The target is a helix-hairpin-helix domain-containing protein from Flavobacteriales.

Target sequence: MPREKLTEEDLLKAGIGYSLIADTKYFSVKEIKNVFPNMKFNIDNIRDHPEIGRCVRVVDIEPMTDFDISIRKFNRKK

Starting nanobody, numbered sequentially along the chain: QVQLVESGGGLVQPGRSLRLSCAASGYTISSGSSAWYRQAPGKQRELVASILSLGTTNYADSVKGRFTISRDNGKNTVYLQMNSLKPEDTAVYYCNVQFGKYWGQGTQVTVSS

Structure prediction before any mutation:
Amino acid sequence: MPREKLTEEDLLKAGIGYSLIADTKYFSVKEIKNVFPNMKFNIDNIRDHPEIGRCVRVVDIEPMTDFDISIRKFNRKK
Amino acid sequence: QVQLVESGGGLVQPGRSLRLSCAASGYTISSGSSAWYRQAPGKQRELVASILSLGTTNYADSVKGRFTISRDNGKNTVYLQMNSLKPEDTAVYYCNVQFGKYWGQGTQVTVSS
Repeated sequence: MPREKLTEEDLLKAGIGYSLIADTKYFSVKEIKNVFPNMKFNIDNIRDHPEIGRCVRVVDIEPMTDFDISIRKFNRKK
Repeated sequence: QVQLVESGGGLVQPGRSLRLSCAASGYTISSGSSAWYRQAPGKQRELVASILSLGTTNYADSVKGRFTISRDNGKNTVYLQMNSLKPEDTAVYYCNVQFGKYWGQGTQVTVSS
């Protein structure tokens, strides 16, 4: 189930909102989670942009592993 | 080639409402993000509200709960509904698209008793 790492093209084709910060594209975390739900983010590199909110570079998006998914599923047993 | 035409500004009393419109030509509003900024005399231009291509919205803290950004793709127009206006909302309001690449001319909003 682990998805391969997302590319910039994947995000652009999905219409994920972005802005440029220092000439680098930062993509909306909220929209990534909505469209690509099995992704995790390097929380140390999340930025805030007034127009897009919390956002990240594509390099800071990683697919969840099978272990990550199993831990999430176990933690949701409530 | 891209033109943004703002309208709907004016002089109103505190507590009243205004709706700003930004009609676009040469650019399809639904294909990217749009935003409203404002600038009061002597102050820096600040974000008021934004709407992203997928419909996600963001607001400045000072306007949350009072202002609503929306768009009508059929009319290629972005709106800002401004309710419960305060004197502090007095400013020139600008719409922009593509994160500041294209700006409208601005429309004055004045809230005064």

All structures and binding effects here were predicted by computer, and none was measured.

## Design 1: S50→R/F99→L

S50→R/F99→L was computed against the starting nanobody, the initial running best, and came out negative for binding. The binder gained a long, positive side chain in CDR2 and lost an aromatic ring in CDR3. Neither version could be placed reliably on the target, so contacts offered no explanation. Both changes were dropped.

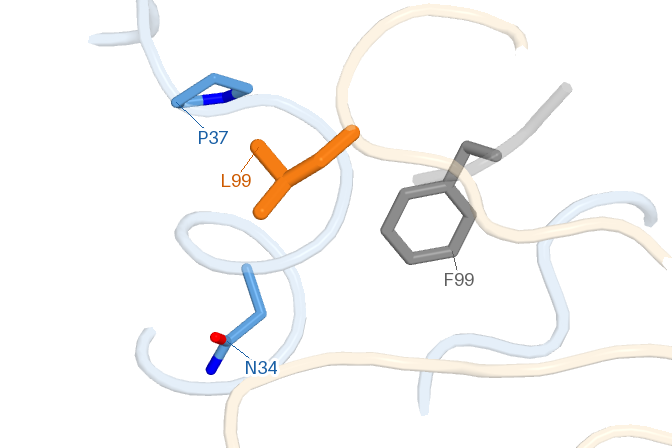
F99→L near target N34 and P37, with the old binder laid onto the new pose, the old side chain gray, the new one orange and target residues blue. In every panel, a dashed line is a polar contact in that particular model; the text counts only contacts that most of the models share.

## Design 2: S33→T/L54→V

Applied to the running best, S33→T/L54→V was predicted to disfavor binding. Both new residues, in CDR1 and CDR2 respectively, branch at the β-carbon and so hold their bulk near the backbone. Again there was no dependable pose to interpret, and the starting sequence stayed.

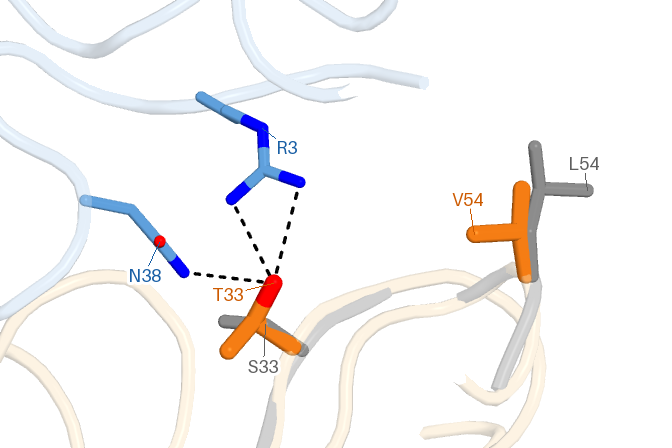
S33→T and L54→V with target R3 and N38, the old binder laid onto the new pose.

## Design 3: S53→Q

The computed verdict on S53→Q was improved binding. A credible pose now emerged, with the new CDR2 glutamine grazing target loop residue G15. Glutamine reaches farther than serine, and glycine leaves its backbone open to approach, although so light a touch hardly explained the whole gain. This design became the running best.

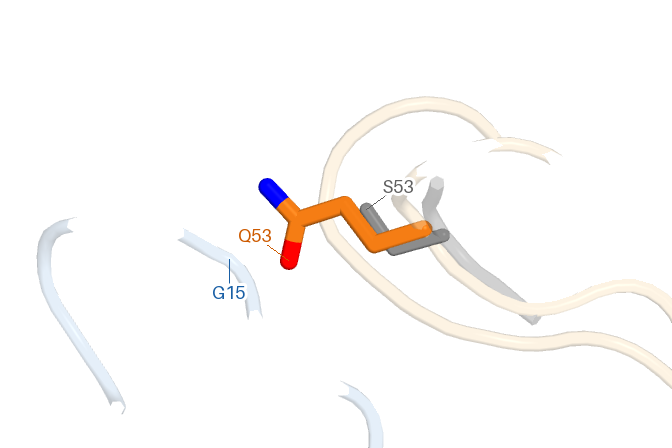
S53→Q beside target G15.

## Design 4: L54→V

As far as predicted binding went, L54→V was strongly detrimental. In CDR2 of the running best, L54 rested against target G15, I16 and E31, bridging a loop and a helix. With valine, the pose became uncertain. Valine is also hydrophobic but is a carbon shorter, so the site probably needed leucine's reach and shape. Leucine was retained.

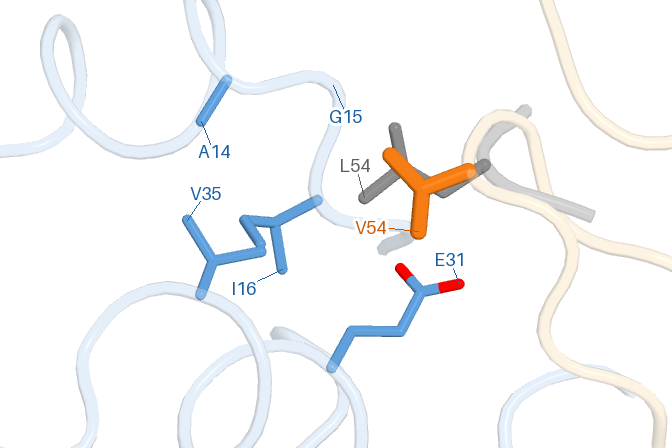
L54→V among target A14, G15, I16, E31 and V35.

## Design 5: A35→Y/F99→N

Modelling A35→Y/F99→N against the running best gave a strongly negative result for binding. Binder A35, in CDR1, had lain against target E51, and binder F99 against the strand residues Y18 and S19. The variant had no trustworthy pose. Tyrosine may have crowded a space suited to alanine, or polar asparagine may have replaced the ring poorly. The effects could not be separated, and neither change was kept.

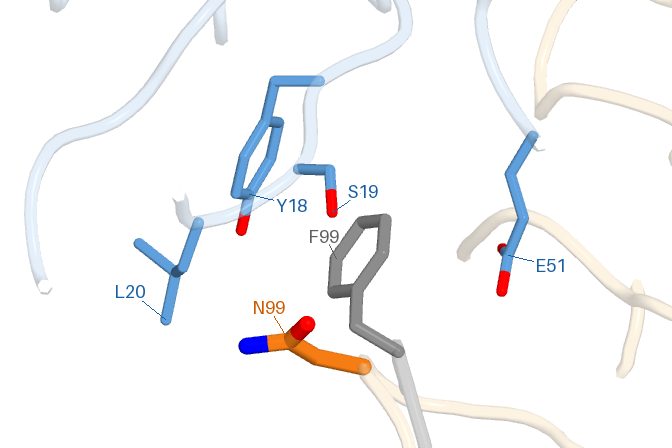
F99→N with target Y18, S19, L20 and E51, the variant laid onto the earlier pose.

## Design 6: S33→I/L54→E/N58→E

On the running best, S33→I/L54→E/N58→E was expected to disfavor binding heavily. Binder S33 had brushed target E51, L54 had packed against G15, I16 and E31, and N58 in CDR2 had hydrogen-bonded to the E51 backbone. No reliable pose remained. Each new glutamate replaced a residue that touched a target glutamate, making charge repulsion a plausible cause, though isoleucine could also have contributed. The set was discarded.

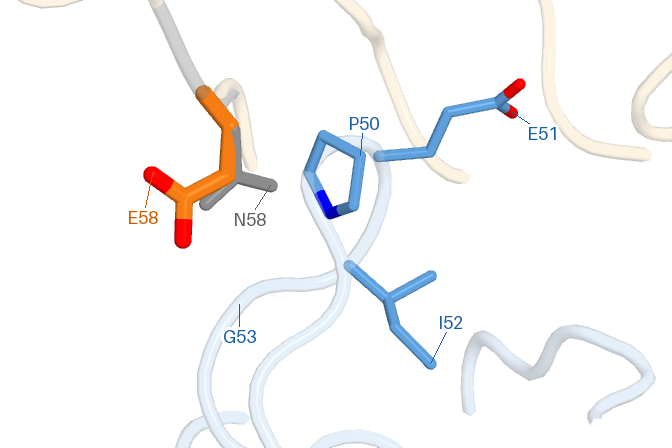
N58→E with target P50, E51, I52 and G53, the variant laid onto the earlier pose.

## Design 7: L54→M

For L54→M, the predicted verdict was reduced binding, a smaller loss than with valine. The binder's fit against target G15, I16 and E31 again gave way to an uncertain pose. Methionine offers length and hydrophobicity but is unbranched and flexible. Taken with valine, this suggested that leucine's particular shape mattered, and L54 stayed.

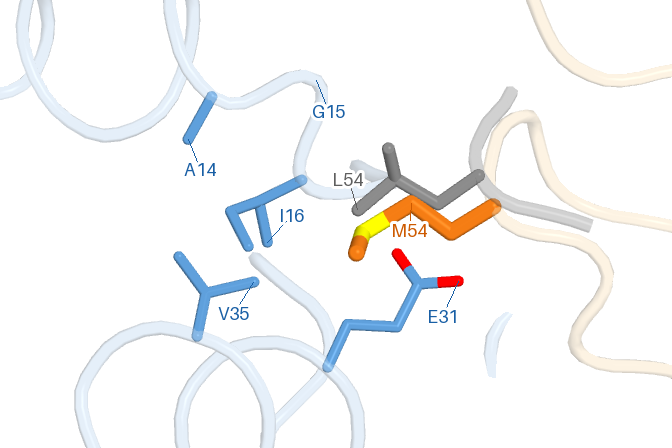
L54→M among target A14, G15, I16, E31 and V35.

## Design 8: F99→G

In terms of modelled binding, F99→G was highly detrimental. Glycine removed the side chain that had covered target Y18 and S19, and the binder could no longer be placed with confidence. This lone change suggested that the strand needed a substantial packing partner, although glycine may also have loosened CDR3. The running best stood.

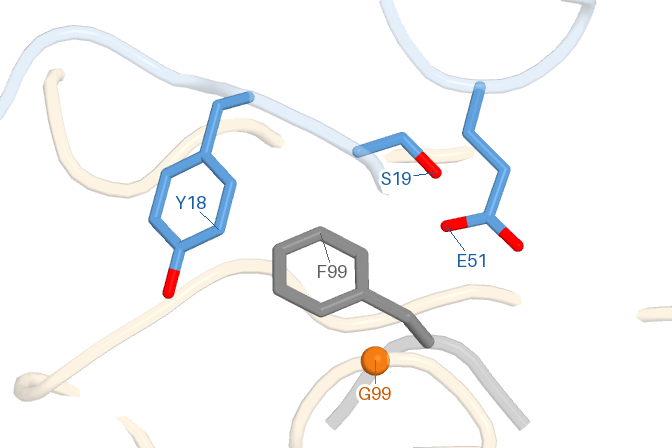
F99→G with target Y18, S19 and E51, the variant laid onto the earlier pose.

## Design 9: S33→N/N96→V

Computed against the running best, S33→N/N96→V was positive for binding. Binder position 33 traded a faint contact with target E51 for a hydrogen bond to the backbone of Y18. In CDR3, position 96 lost its own light touch on E51 and made no lasting contact as valine.

An asparagine amide is well suited to pairing with exposed strand backbone, so the new bond was an attractive explanation, but neither change was tested alone. Both entered the new running best.

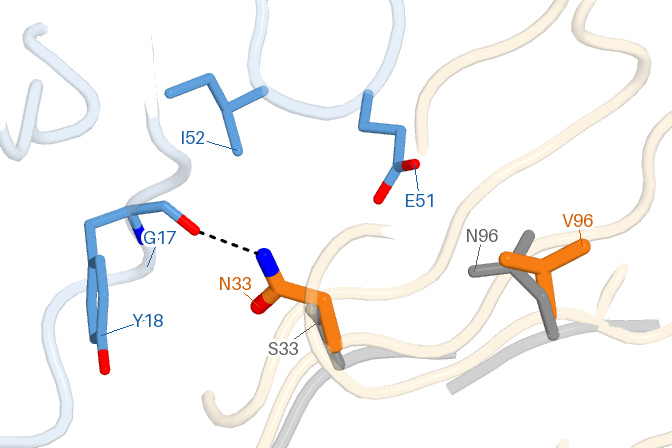
S33→N and N96→V with target G17, Y18, E51 and I52.

## Design 10: L52→F/Q53→F

Introducing L52→F/Q53→F into the running best strongly disfavored binding in the prediction. Binder L52, in CDR2, had nestled against target E31 and I52, while Q53 skimmed G15. With phenylalanine at both positions, no convincing pose was found. Adjacent rigid rings may have been too bulky for this surface, though either could have been responsible. Neither was adopted.

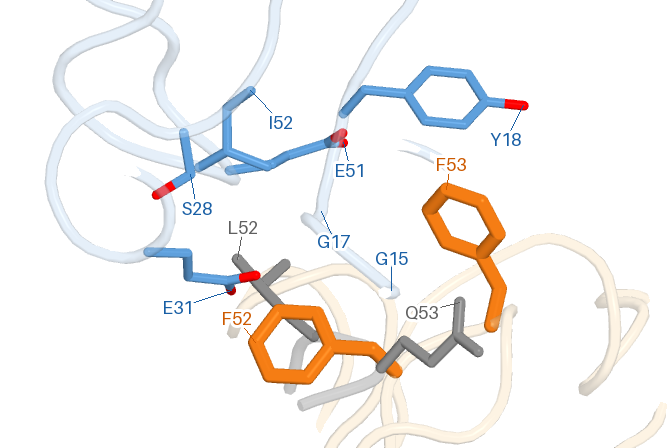
L52→F and Q53→F with target G15, G17, Y18, S28, E31, E51 and I52.

## Design 11: L54→V/T56→D/F99→H

The modelled verdict on L54→V/T56→D/F99→H was greatly reduced binding. Binder T56, in CDR2, had both packed against target E31 and hydrogen-bonded to it, so aspartate put a negative charge where a neutral partner had been. Histidine offered Y18 and S19 a more polar ring than phenylalanine.

The pose became unreliable, but L54→V had already had that effect alone, so little could be concluded about the other changes. All were set aside.

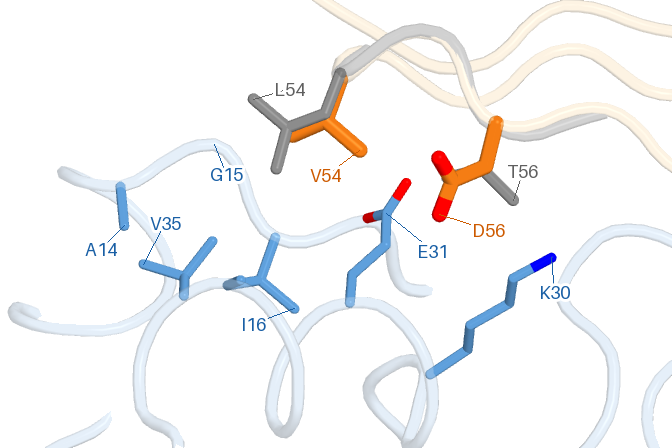
L54→V and T56→D with target A14, G15, I16, K30, E31 and V35, the variant laid onto the earlier pose.

## Design 12: N33→S/Q53→F/Q98→D

For predicted binding to the target, N33→S/Q53→F/Q98→D was very detrimental. It removed the binder asparagine bonded to the Y18 backbone, replaced the glutamine near G15, and added a charge at a CDR3 position with no persistent target contact. The variant lacked a credible pose. Serine 33 had supported one in design 3, so its return was unlikely to be the whole cause. The running best was unchanged.

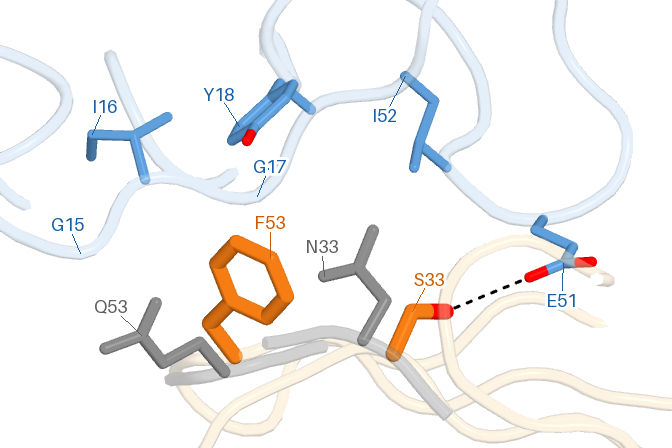
N33→S and Q53→F with target G15, I16, G17, Y18, E51 and I52.

## Design 13: G55→K

The calculation for G55→K against the running best was essentially flat for binding. This CDR2 glycine had made no regular contact, and lysine only brushed target E31. Opposite charges can attract, but an exposed, mobile lysine often gains little because water competes for both partners. That may have applied here, and glycine was kept.

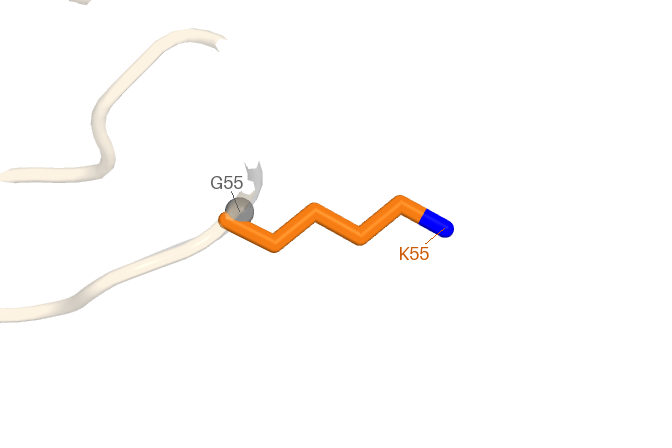
G55→K, with no target residue close enough to be drawn.

## Design 14: N33→A/Q53→F/V96→N

Applied to the running best, N33→A/Q53→F/V96→N was computed to disfavor binding sharply. Alanine could not supply the binder's side-chain hydrogen bond to target Y18, phenylalanine displaced the glutamine beside G15, and position 96 regained its original residue. No dependable pose resulted, and the changes were dropped. Every design containing Q53→F had fared much worse, which cast suspicion on the ring without isolating it.

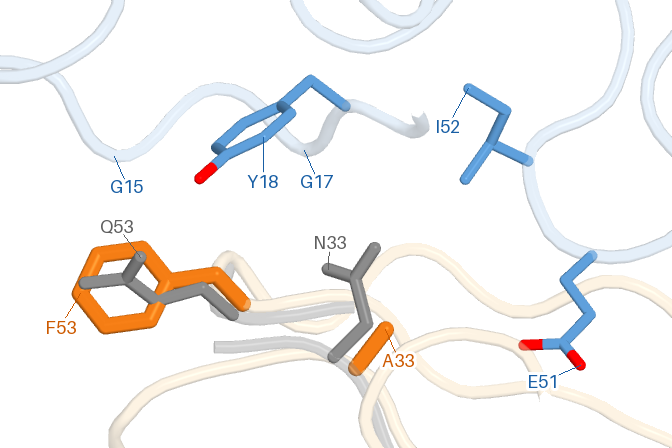
N33→A and Q53→F with target G15, G17, Y18, E51 and I52.

## Design 15: N58→Y/V96→N/F99→L

The predicted verdict on N58→Y/V96→N/F99→L was improved binding. Binder N58 had packed against target E51 and I52 and hydrogen-bonded to the E51 backbone. Tyrosine extended that packing to G53 and bonded to the I52 backbone instead. L99 kept the contacts with Y18 and S19 and added L20, while N96 lightly touched E51 again. Binder Q53, itself unchanged, settled more firmly onto G15.

Tyrosine's broad ring and leucine's nonpolar tip plausibly covered the target strands more fully, but no single change could be credited. F99→L had also appeared in design 1, with a different companion and background, a reminder that combinations can mask individual effects. All three changes were carried into the new running best.

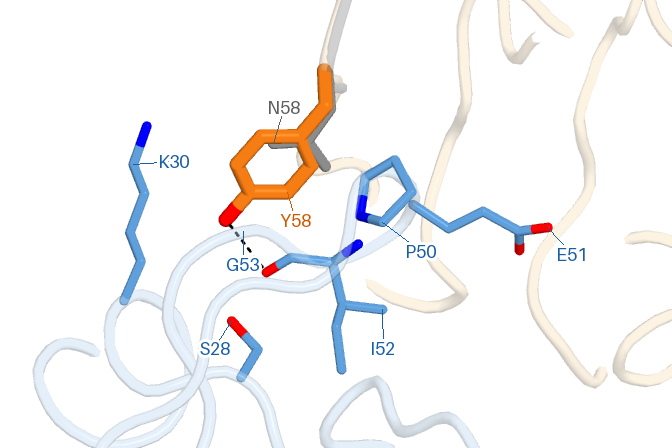
N58→Y with target S28, K30, P50, E51, I52 and G53.

## Design 16: N33→T/L52→M

As far as computed binding was concerned, N33→T/L52→M was strongly detrimental. Binder T33 lost asparagine's hydrogen bond to the Y18 backbone and only skimmed target Y18, E51 and I52. M52 preserved leucine's packing on E31 and I52 and also reached G17.

Wider contact therefore did not ensure a better prediction. Threonine may have been too short to make the bond, although a cost from methionine's flexibility could not be excluded. Both changes were rejected.

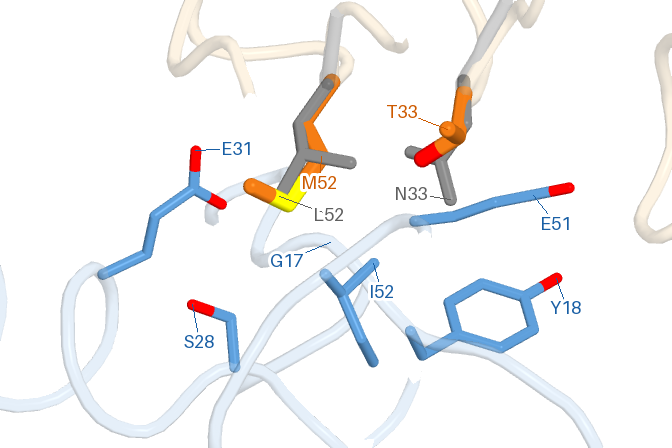
N33→T and L52→M with target G17, Y18, S28, E31, E51 and I52.

## Design 17: L99→I

Computed against the running best, L99→I was negative for binding. Binder L99 had packed against target Y18, S19 and L20, whereas isoleucine held no stable contact. The two are isomers, so shape was the likely difference: leucine and phenylalanine both branch at the γ-carbon, while isoleucine branches nearer the backbone. Leucine was retained.

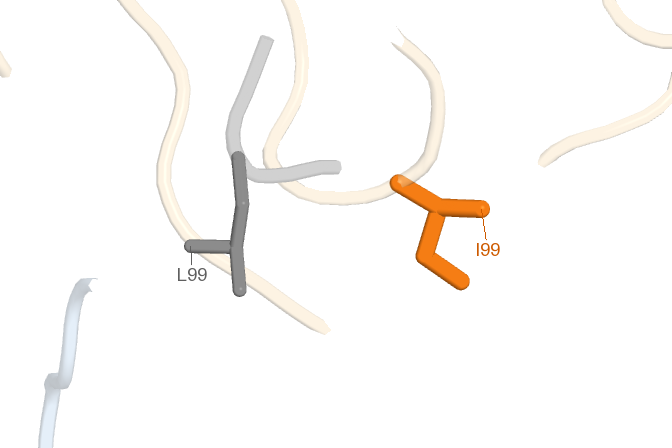
L99→I, with the old binder laid onto the new pose and no target residue close enough to be drawn.

## The final design and what the target favors

The best overall was design 15, which differed from the start by S33→N/S53→Q/N58→Y/F99→L. It was predicted to bind far better than the starting nanobody, with moderate confidence in the modelled interface.

Final sequence: QVQLVESGGGLVQPGRSLRLSCAASGYTISSGNSAWYRQAPGKQRELVASILQLGTTYYADSVKGRFTISRDNGKNTVYLQMNSLKPEDTAVYYCNVQLGKYWGQGTQVTVSS

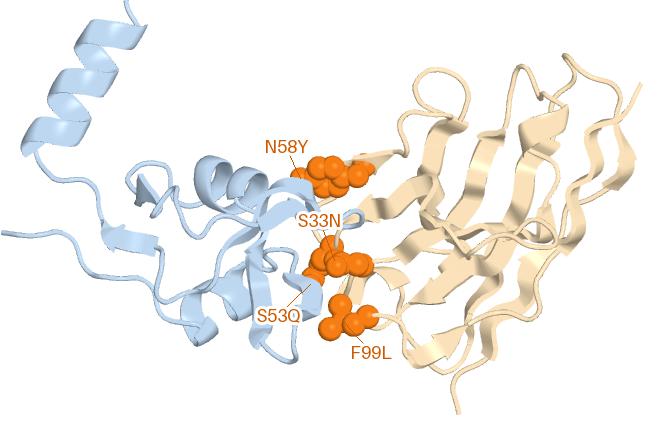
The whole final complex, with the target pale blue, the binder pale orange and side chains that differ from the start as orange spheres.

Against the target's G15–I16 loop and K30–E31 helix, the predictions favored glutamine at binder position 53 and leucine at 54, both supported by single changes. Binder L52 packed between target E31 and I52, and T56 lay against K30 and E31, giving E31 a neutral hydrogen-bond partner.

Along the target's Y18–L20 strand, they favored a hydrophobic side chain with enough reach at binder position 99, either the final leucine or the earlier phenylalanine, and an asparagine at 33 to bond to the backbone. Around target P50–G53, binder Y58 supplied packing and a backbone bond. Binder A35, S50 and framework Y37 and L47 surrounded target E51, with Y37 and S50 hydrogen-bonding to it, though none of these was varied alone.

The predictions argued most directly against valine or methionine at binder position 54 and glycine or isoleucine at 99, while lysine at 55 added nothing. Combined changes also cautioned, less certainly, against large side chains at 35 and 52, phenylalanine at 53, loss of N33, and acidic residues facing target E31 or E51. Overall, the modelled target favored closely fitted nonpolar side chains alongside neutral polar groups able to reach its backbone.